The starting design was a 126-residue nanobody modeled against the flagellar protein FlbD, with CDR3 lying along a target strand and CDR2 reaching across the target's N-terminus to a helix.

Target sequence: MIAVTRRNGTCFALNPDLIERVEATPDTVITLVGGTRYVVTESVEQVVAEVRDFRAAVISAADFVQHSPSQRAGLHAVRDSDI

Starting nanobody sequence: EVQLVESGGGLVQPGGSLRLSCAASGRTSGLAIMAWFRQAPGQEREFVAGILILPQRVLYADSVRGRFTNSRDNSKNTLYLQMNSLRAEDTAVYYCAAVDRPDEVNIGNENDYAYWGQGTLVTVSS

Numbering is sequential along each chain, and residues belong to the binder unless assigned to the target. In CDR3, Asp103, Val105 and Ile107 formed backbone hydrogen bonds with target Asn15, Ala13 and Cys11, respectively, while Glu104 hydrogen-bonded to target Tyr38. In CDR2, Leu52 covered target Ile2 and Ala3, Leu54 and Pro55 leaned on the helix around target Ala57, and Arg57 formed a salt bridge with target Glu50. Ala32 and Ile33 of CDR1 met target Met1. All structures and effects on binding described here were computed, and none was tested experimentally.

The combination of L54Q and D103F was expected to reduce affinity relative to the starting design. Leu54 had rested on target Ala57 and Val58, and Asp103 on target Leu18, but the variant could not be placed reliably. A polar glutamine may have suited the nonpolar helix patch poorly, although the bulky phenylalanine could also have been responsible.

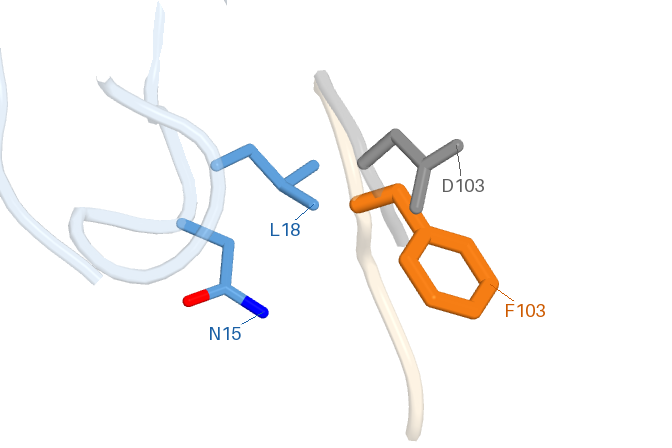
D103F is shown near target Asn15 and Leu18, with the old side chain in gray, the new one in orange and target residues in blue. Throughout, dashed lines are the polar contacts of just the one model drawn; a bond that most other predictions lack is treated as absent in the text.

A variant carrying P102S and E104M was expected to enhance affinity greatly, and it became the running best. Position 102 stayed at the fringe of the interface, whereas Met104 exchanged the glutamate's hydrogen bond for packing against target Phe12 and Tyr38. A flexible, nonpolar side chain plausibly suited these aromatic rings, though the serine may also have contributed. Ile33 lost its contact with target Met1, and Leu54 its backbone bond to the same residue.

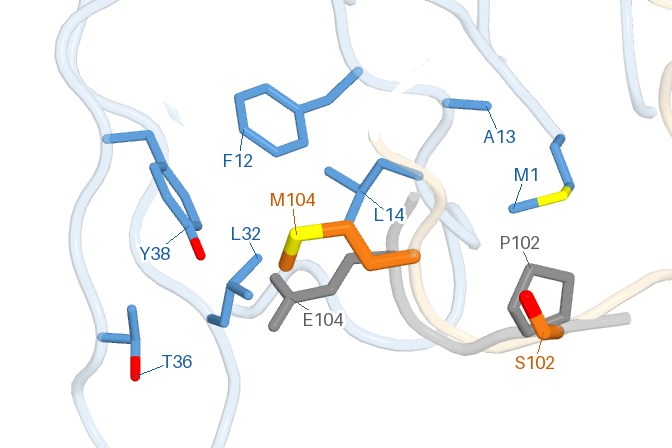
E104M and P102S are shown with target residues including Met1, Phe12, Leu14 and Tyr38.

Adding L52M and D103M was expected to reduce affinity sharply. Met52 kept the leucine's contacts and also reached target Met1 and Ala13, while Met103 engaged target Asn15 and Leu18 as the aspartate had. Elsewhere, Arg101 gained a salt bridge to target Asp17 and Leu54 left target Val58. The generally broader contacts did not explain the result.

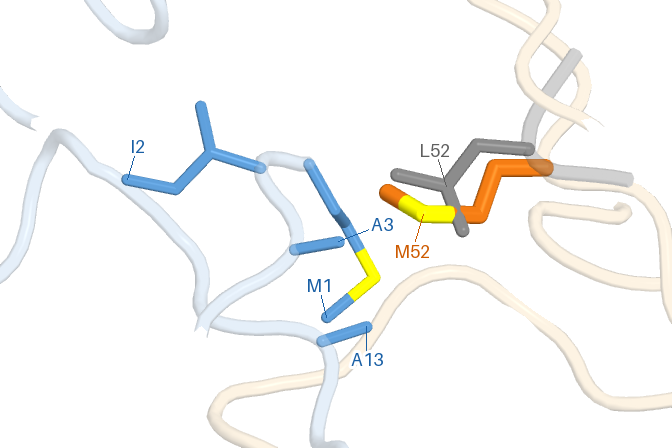
L52M is shown among target Met1, Ile2, Ala3 and Ala13.

With S102G and N106H, affinity was expected to remain about the same, and the running best was retained. Gly102, like the serine, only grazed target Met1 and Asn15, and His106 was as loosely associated with target Cys11 and Phe12 as the asparagine had been. Such marginal contacts were consistent with the neutral outcome.

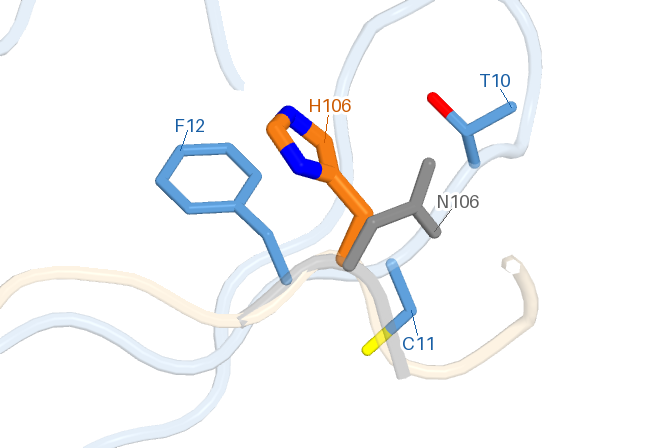
N106H is shown beside target Thr10, Cys11 and Phe12.

The triple mutation L54I, M104E and N106D was expected to reduce affinity greatly. Ile54 regained the backbone bond to target Met1 but lost target Val58. Glu104 contacted target Leu14 and hydrogen-bonded to target Tyr38, yet no longer covered target Phe12. Asp106 formed a salt bridge with target Arg6. The lost nonpolar packing may have outweighed the new polar interactions.

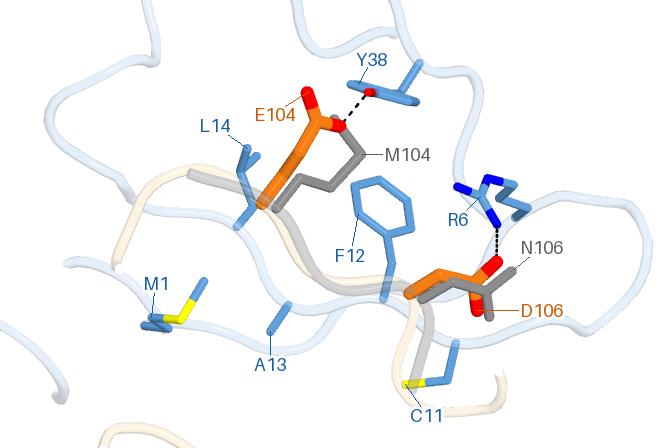
M104E and N106D are shown with target residues including Arg6, Phe12, Leu14 and Tyr38.

Together, D103I and M104L were expected to reduce affinity. Ile103 reproduced the aspartate's contacts, and Leu104 kept target Phe12 and Tyr38 while adding target Leu14. No lost contact accounted for the decline, but making both positions nonpolar was evidently not sufficient for an improvement.

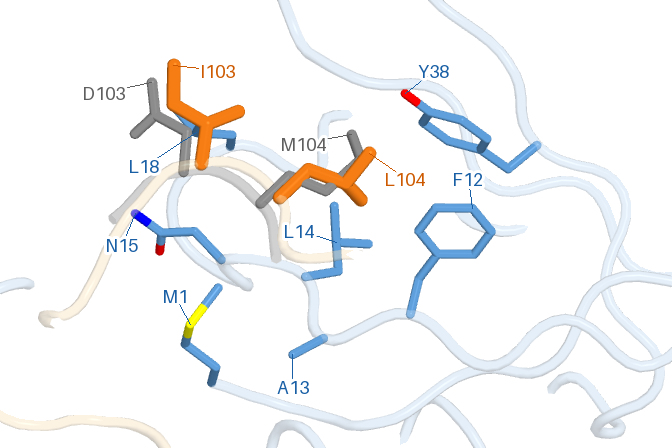
M104L and D103I are shown near target Phe12, Leu14, Asn15, Leu18 and Tyr38.

A variant combining A32P, L52I and P55T was expected to reduce affinity substantially. Pro32 still met target Met1, but Ile52 lost target Ile2, and Thr55 retained only Phe54 of the proline's target partners Asp53, Phe54 and Ala57. CDR3 also lost packing against target Leu18 and Cys11. The two β-branched side chains, which carry their bulk close to the backbone, may have fitted this surface less well.

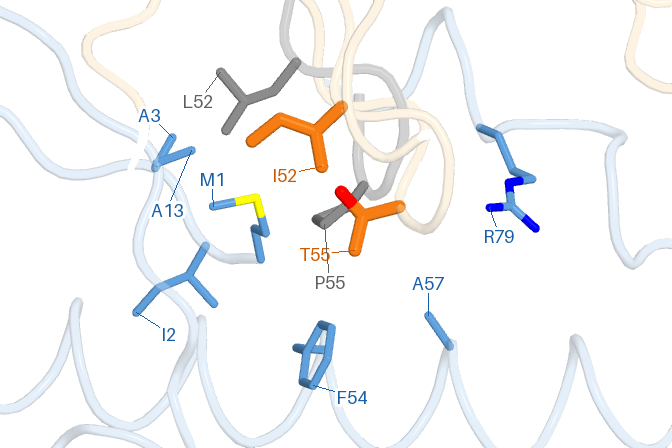
L52I and P55T are shown with target residues including Ile2, Ala3, Phe54 and Ala57.

The pair D100E and D103P was expected to enhance affinity and was carried forward in the running best. Position 100 had no persistent target contact before or after. Pro103 preserved the packing against target Leu18 and the backbone bond with target Asn15, which proline can accept through its carbonyl. Met104 now reached target Leu14, and Ile33 and Leu54 recovered their interactions with target Met1. The proline ring may have steadied the loop in a suitable shape, although its effect was not separated from that of Glu100.

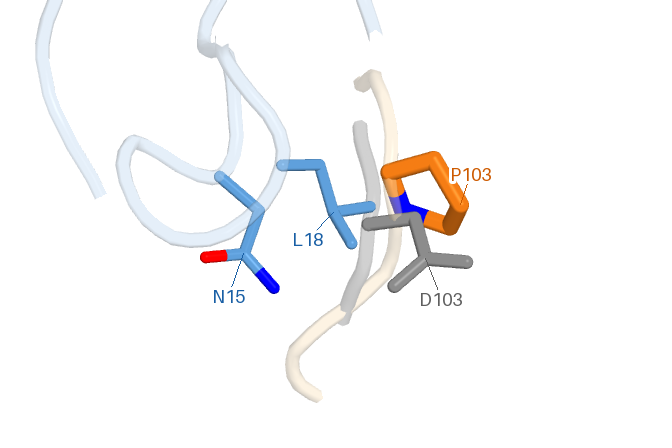
D103P is shown next to target Asn15 and Leu18.

On this background, A32F and R101Q were expected to reduce affinity markedly. Phe32 found no partner beyond target Met1, which alanine had already reached, and Gln101 largely gave up the arginine's contact with target Asn15. Three other interactions of the running best disappeared: Met104 with target Leu14, Val105 with target Met1, and a hydrogen bond from Asn106 to target Arg6. Either mutation might have shifted CDR3.

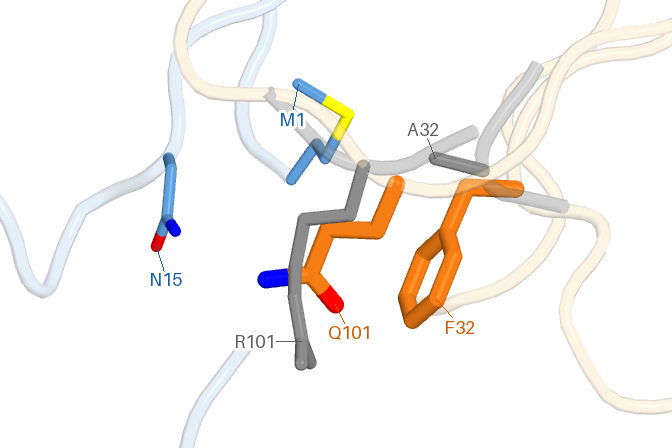
R101Q and A32F are shown around target Met1 and Asn15.

Introducing S102W and G108A was expected to reduce affinity by a wide margin. Despite its size, Trp102 remained as peripheral as the serine, and Ala108 lost the glycine's faint contact with target Cys11. The same three CDR3 interactions disappeared, although new packing arose elsewhere, including Leu54 against target Ala61. The loop may have had little room for added bulk at one or both positions.

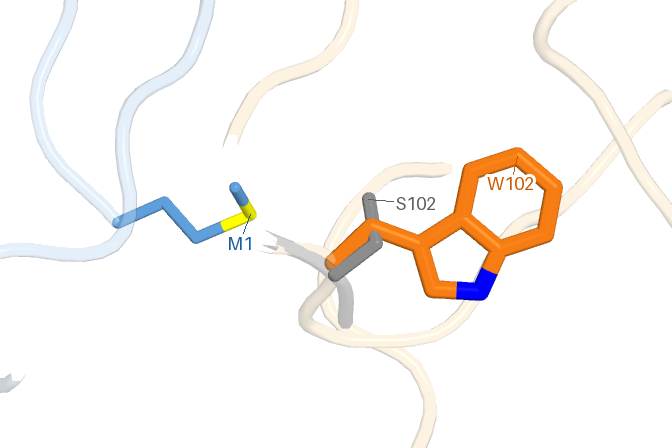
S102W is shown with target Met1.

The mutations V105L and I107L were expected to reduce affinity strongly. Both leucines preserved the original packing and the backbone bonds to target Ala13 and Cys11, so the local contacts offered little explanation. Ile33, however, lost target Met1, and Asn106 traded its bond to target Arg6 for contact with target Phe12. Valine and isoleucine favor extended backbones more than leucine does, which may have mattered in a segment paired with a strand.

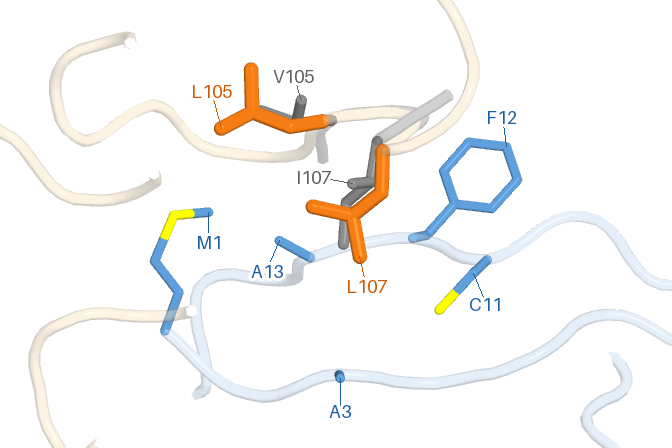
I107L and V105L are shown with target Met1, Ala3, Cys11, Phe12 and Ala13.

Combining P103Q, V105K and N106S was expected to reduce affinity greatly. The replaced residues had engaged target Asn15 and Leu18, target Met1 and Ala13, and target Arg6, respectively. No dependable binding geometry emerged for the variant. Removing the proline's constraint while placing a charge at a nonpolar contact could have disrupted the strand pairing.

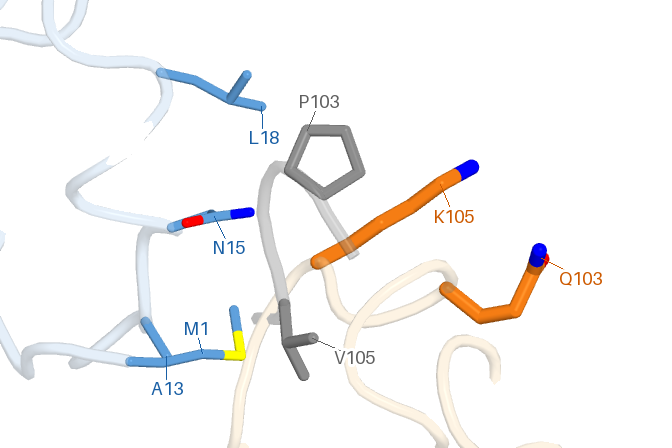
P103Q and V105K are shown near target Met1, Ala13, Asn15 and Leu18, with the variant laid onto the earlier design's pose.

In CDR2, P55L with R57K was expected to reduce affinity. Leu55 kept target Phe54 and exchanged target Ala57 for target Ile2 and Asp53, while Lys57 maintained both the contact with target Ala3 and the salt bridge to target Glu50. The hydrogen bonds from Leu54 to target Met1 and from Asn106 to target Arg6 were lost, suggesting a less favorable seating despite the conserved charge.

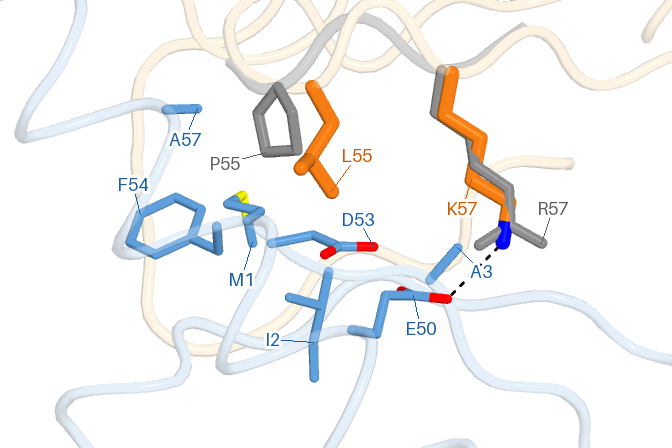
P55L and R57K are shown with target residues including Ile2, Ala3, Glu50, Asp53 and Phe54.

A variant with L54S, P55G and I107M was expected to reduce affinity severely. Its position on the target was too uncertain for contacts to be assigned. Serine and glycine removed much of the nonpolar surface that had faced target Phe54, Ala57 and Val58, and methionine replaced the β-branched residue lying along target Cys11 to Ala13. Both parts of the interface may therefore have been disturbed.

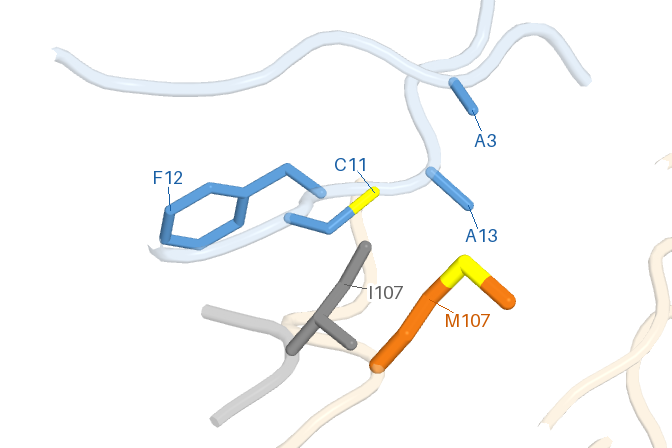
I107M is shown beside target Ala3, Cys11, Phe12 and Ala13.

The set Q56G, R101M and N106D was expected to enhance affinity and gave a new running best. Position 56 remained out of steady contact. Whereas Arg101 had met only target Asn15, Met101 also reached the nonpolar target Met1 and Phe54, and Asp106 turned the hydrogen bond with target Arg6 into a salt bridge. Pro55 loosened from the helix as Leu54 gained target Phe54 and Leu59 gained target Ala3. Both the added packing and the charge pairing were plausible contributors, but neither was isolated, and N106D had earlier appeared in an unfavorable combination.

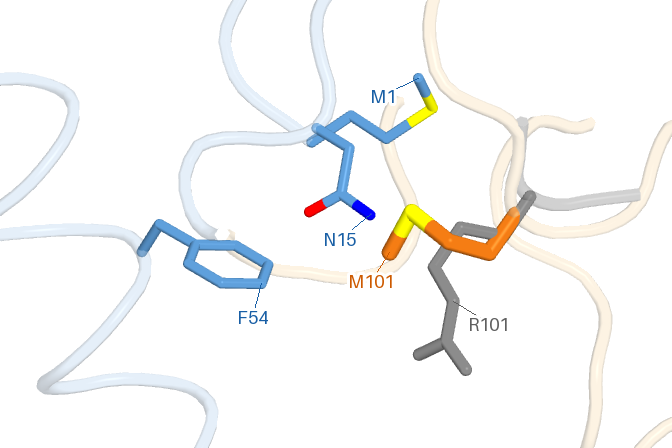
R101M is shown among target Met1, Asn15 and Phe54.

Applied to that design, P55G and D106S were expected to reduce affinity. Ser106 lost the salt bridge to target Arg6 and merely brushed target Cys11 and Phe12. Position 55 made little contact in either form, but neighboring Leu54 lost target Val58 and its backbone bond to target Met1. The missing charge, a more flexible CDR2, or both could have been responsible.

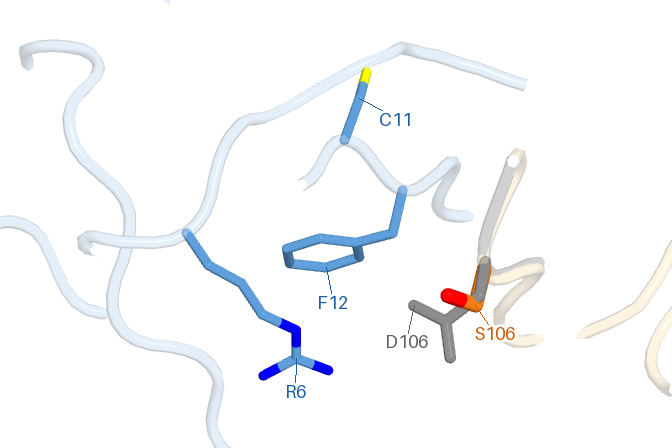
D106S is shown near target Arg6, Cys11 and Phe12.

Restoring two starting residues through P103D and M104E was expected to reduce affinity greatly. Asp103 made the same contacts as the proline, whereas Glu104 replaced packing against target Phe12, Leu14 and Tyr38 with a hydrogen bond to the tyrosine. This supported a preference for nonpolar coverage of that patch, although the loss of proline's rigidity may have added to the cost.

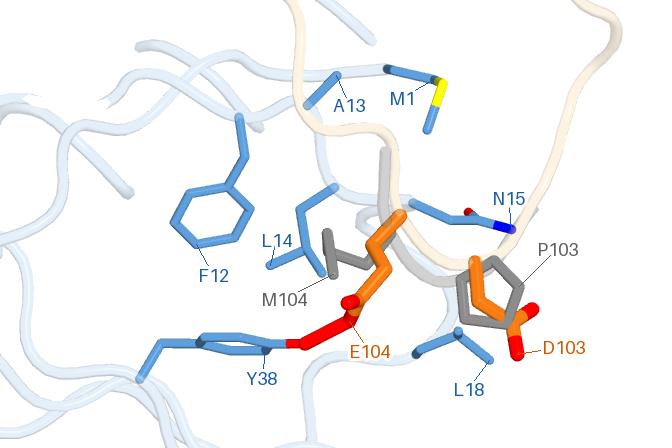
P103D and M104E are shown with target residues including Phe12, Leu14, Asn15, Leu18 and Tyr38.

The best design overall carried Q56G, D100E, R101M, P102S, D103P, E104M and N106D. Together these mutations were expected to enhance affinity greatly over the starting design, and the interface was modeled with confidence.

Final nanobody sequence: EVQLVESGGGLVQPGGSLRLSCAASGRTSGLAIMAWFRQAPGQEREFVAGILILPGRVLYADSVRGRFTNSRDNSKNTLYLQMNSLRAEDTAVYYCAAVEMSPMVDIGNENDYAYWGQGTLVTVSS

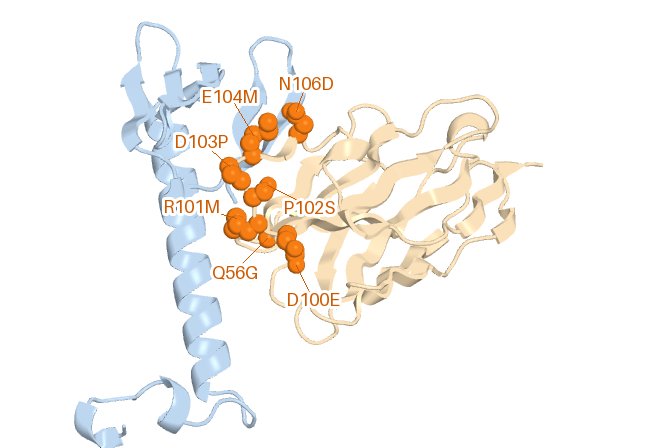
The whole final complex is shown with the target in pale blue, the binder in pale orange and the side chains that differ from the start as orange spheres.

The predictions favored a binder whose CDR3 backbone paired with target Cys11, Ala13 and Asn15, using β-branched Ile107 and Val105 and a rigid Pro103. Around this pairing they favored flexible nonpolar side chains, with Met104 over target Phe12, Leu14 and Tyr38 and Met101 against target Met1 and Phe54. The preferred design offered complementary charges through Asp106 to target Arg6 and Arg57 to target Glu50. It also retained Leu52 on target Ile2 and Ala3, Leu54 on the target helix, Leu59 on target Ala3 and Cys11, and Ala32 and Ile33 on target Met1.

The predictions disfavored variants with glutamate at 104, polar residues at 54, leucines at 105 and 107, large aromatics at 32 or 102, or replacements of Leu52 or Pro55. Because mutations were always made in groups, these preferences for individual positions remained inferences. Additional contacts and chemically conservative replacements did not by themselves ensure that predicted affinity would be maintained.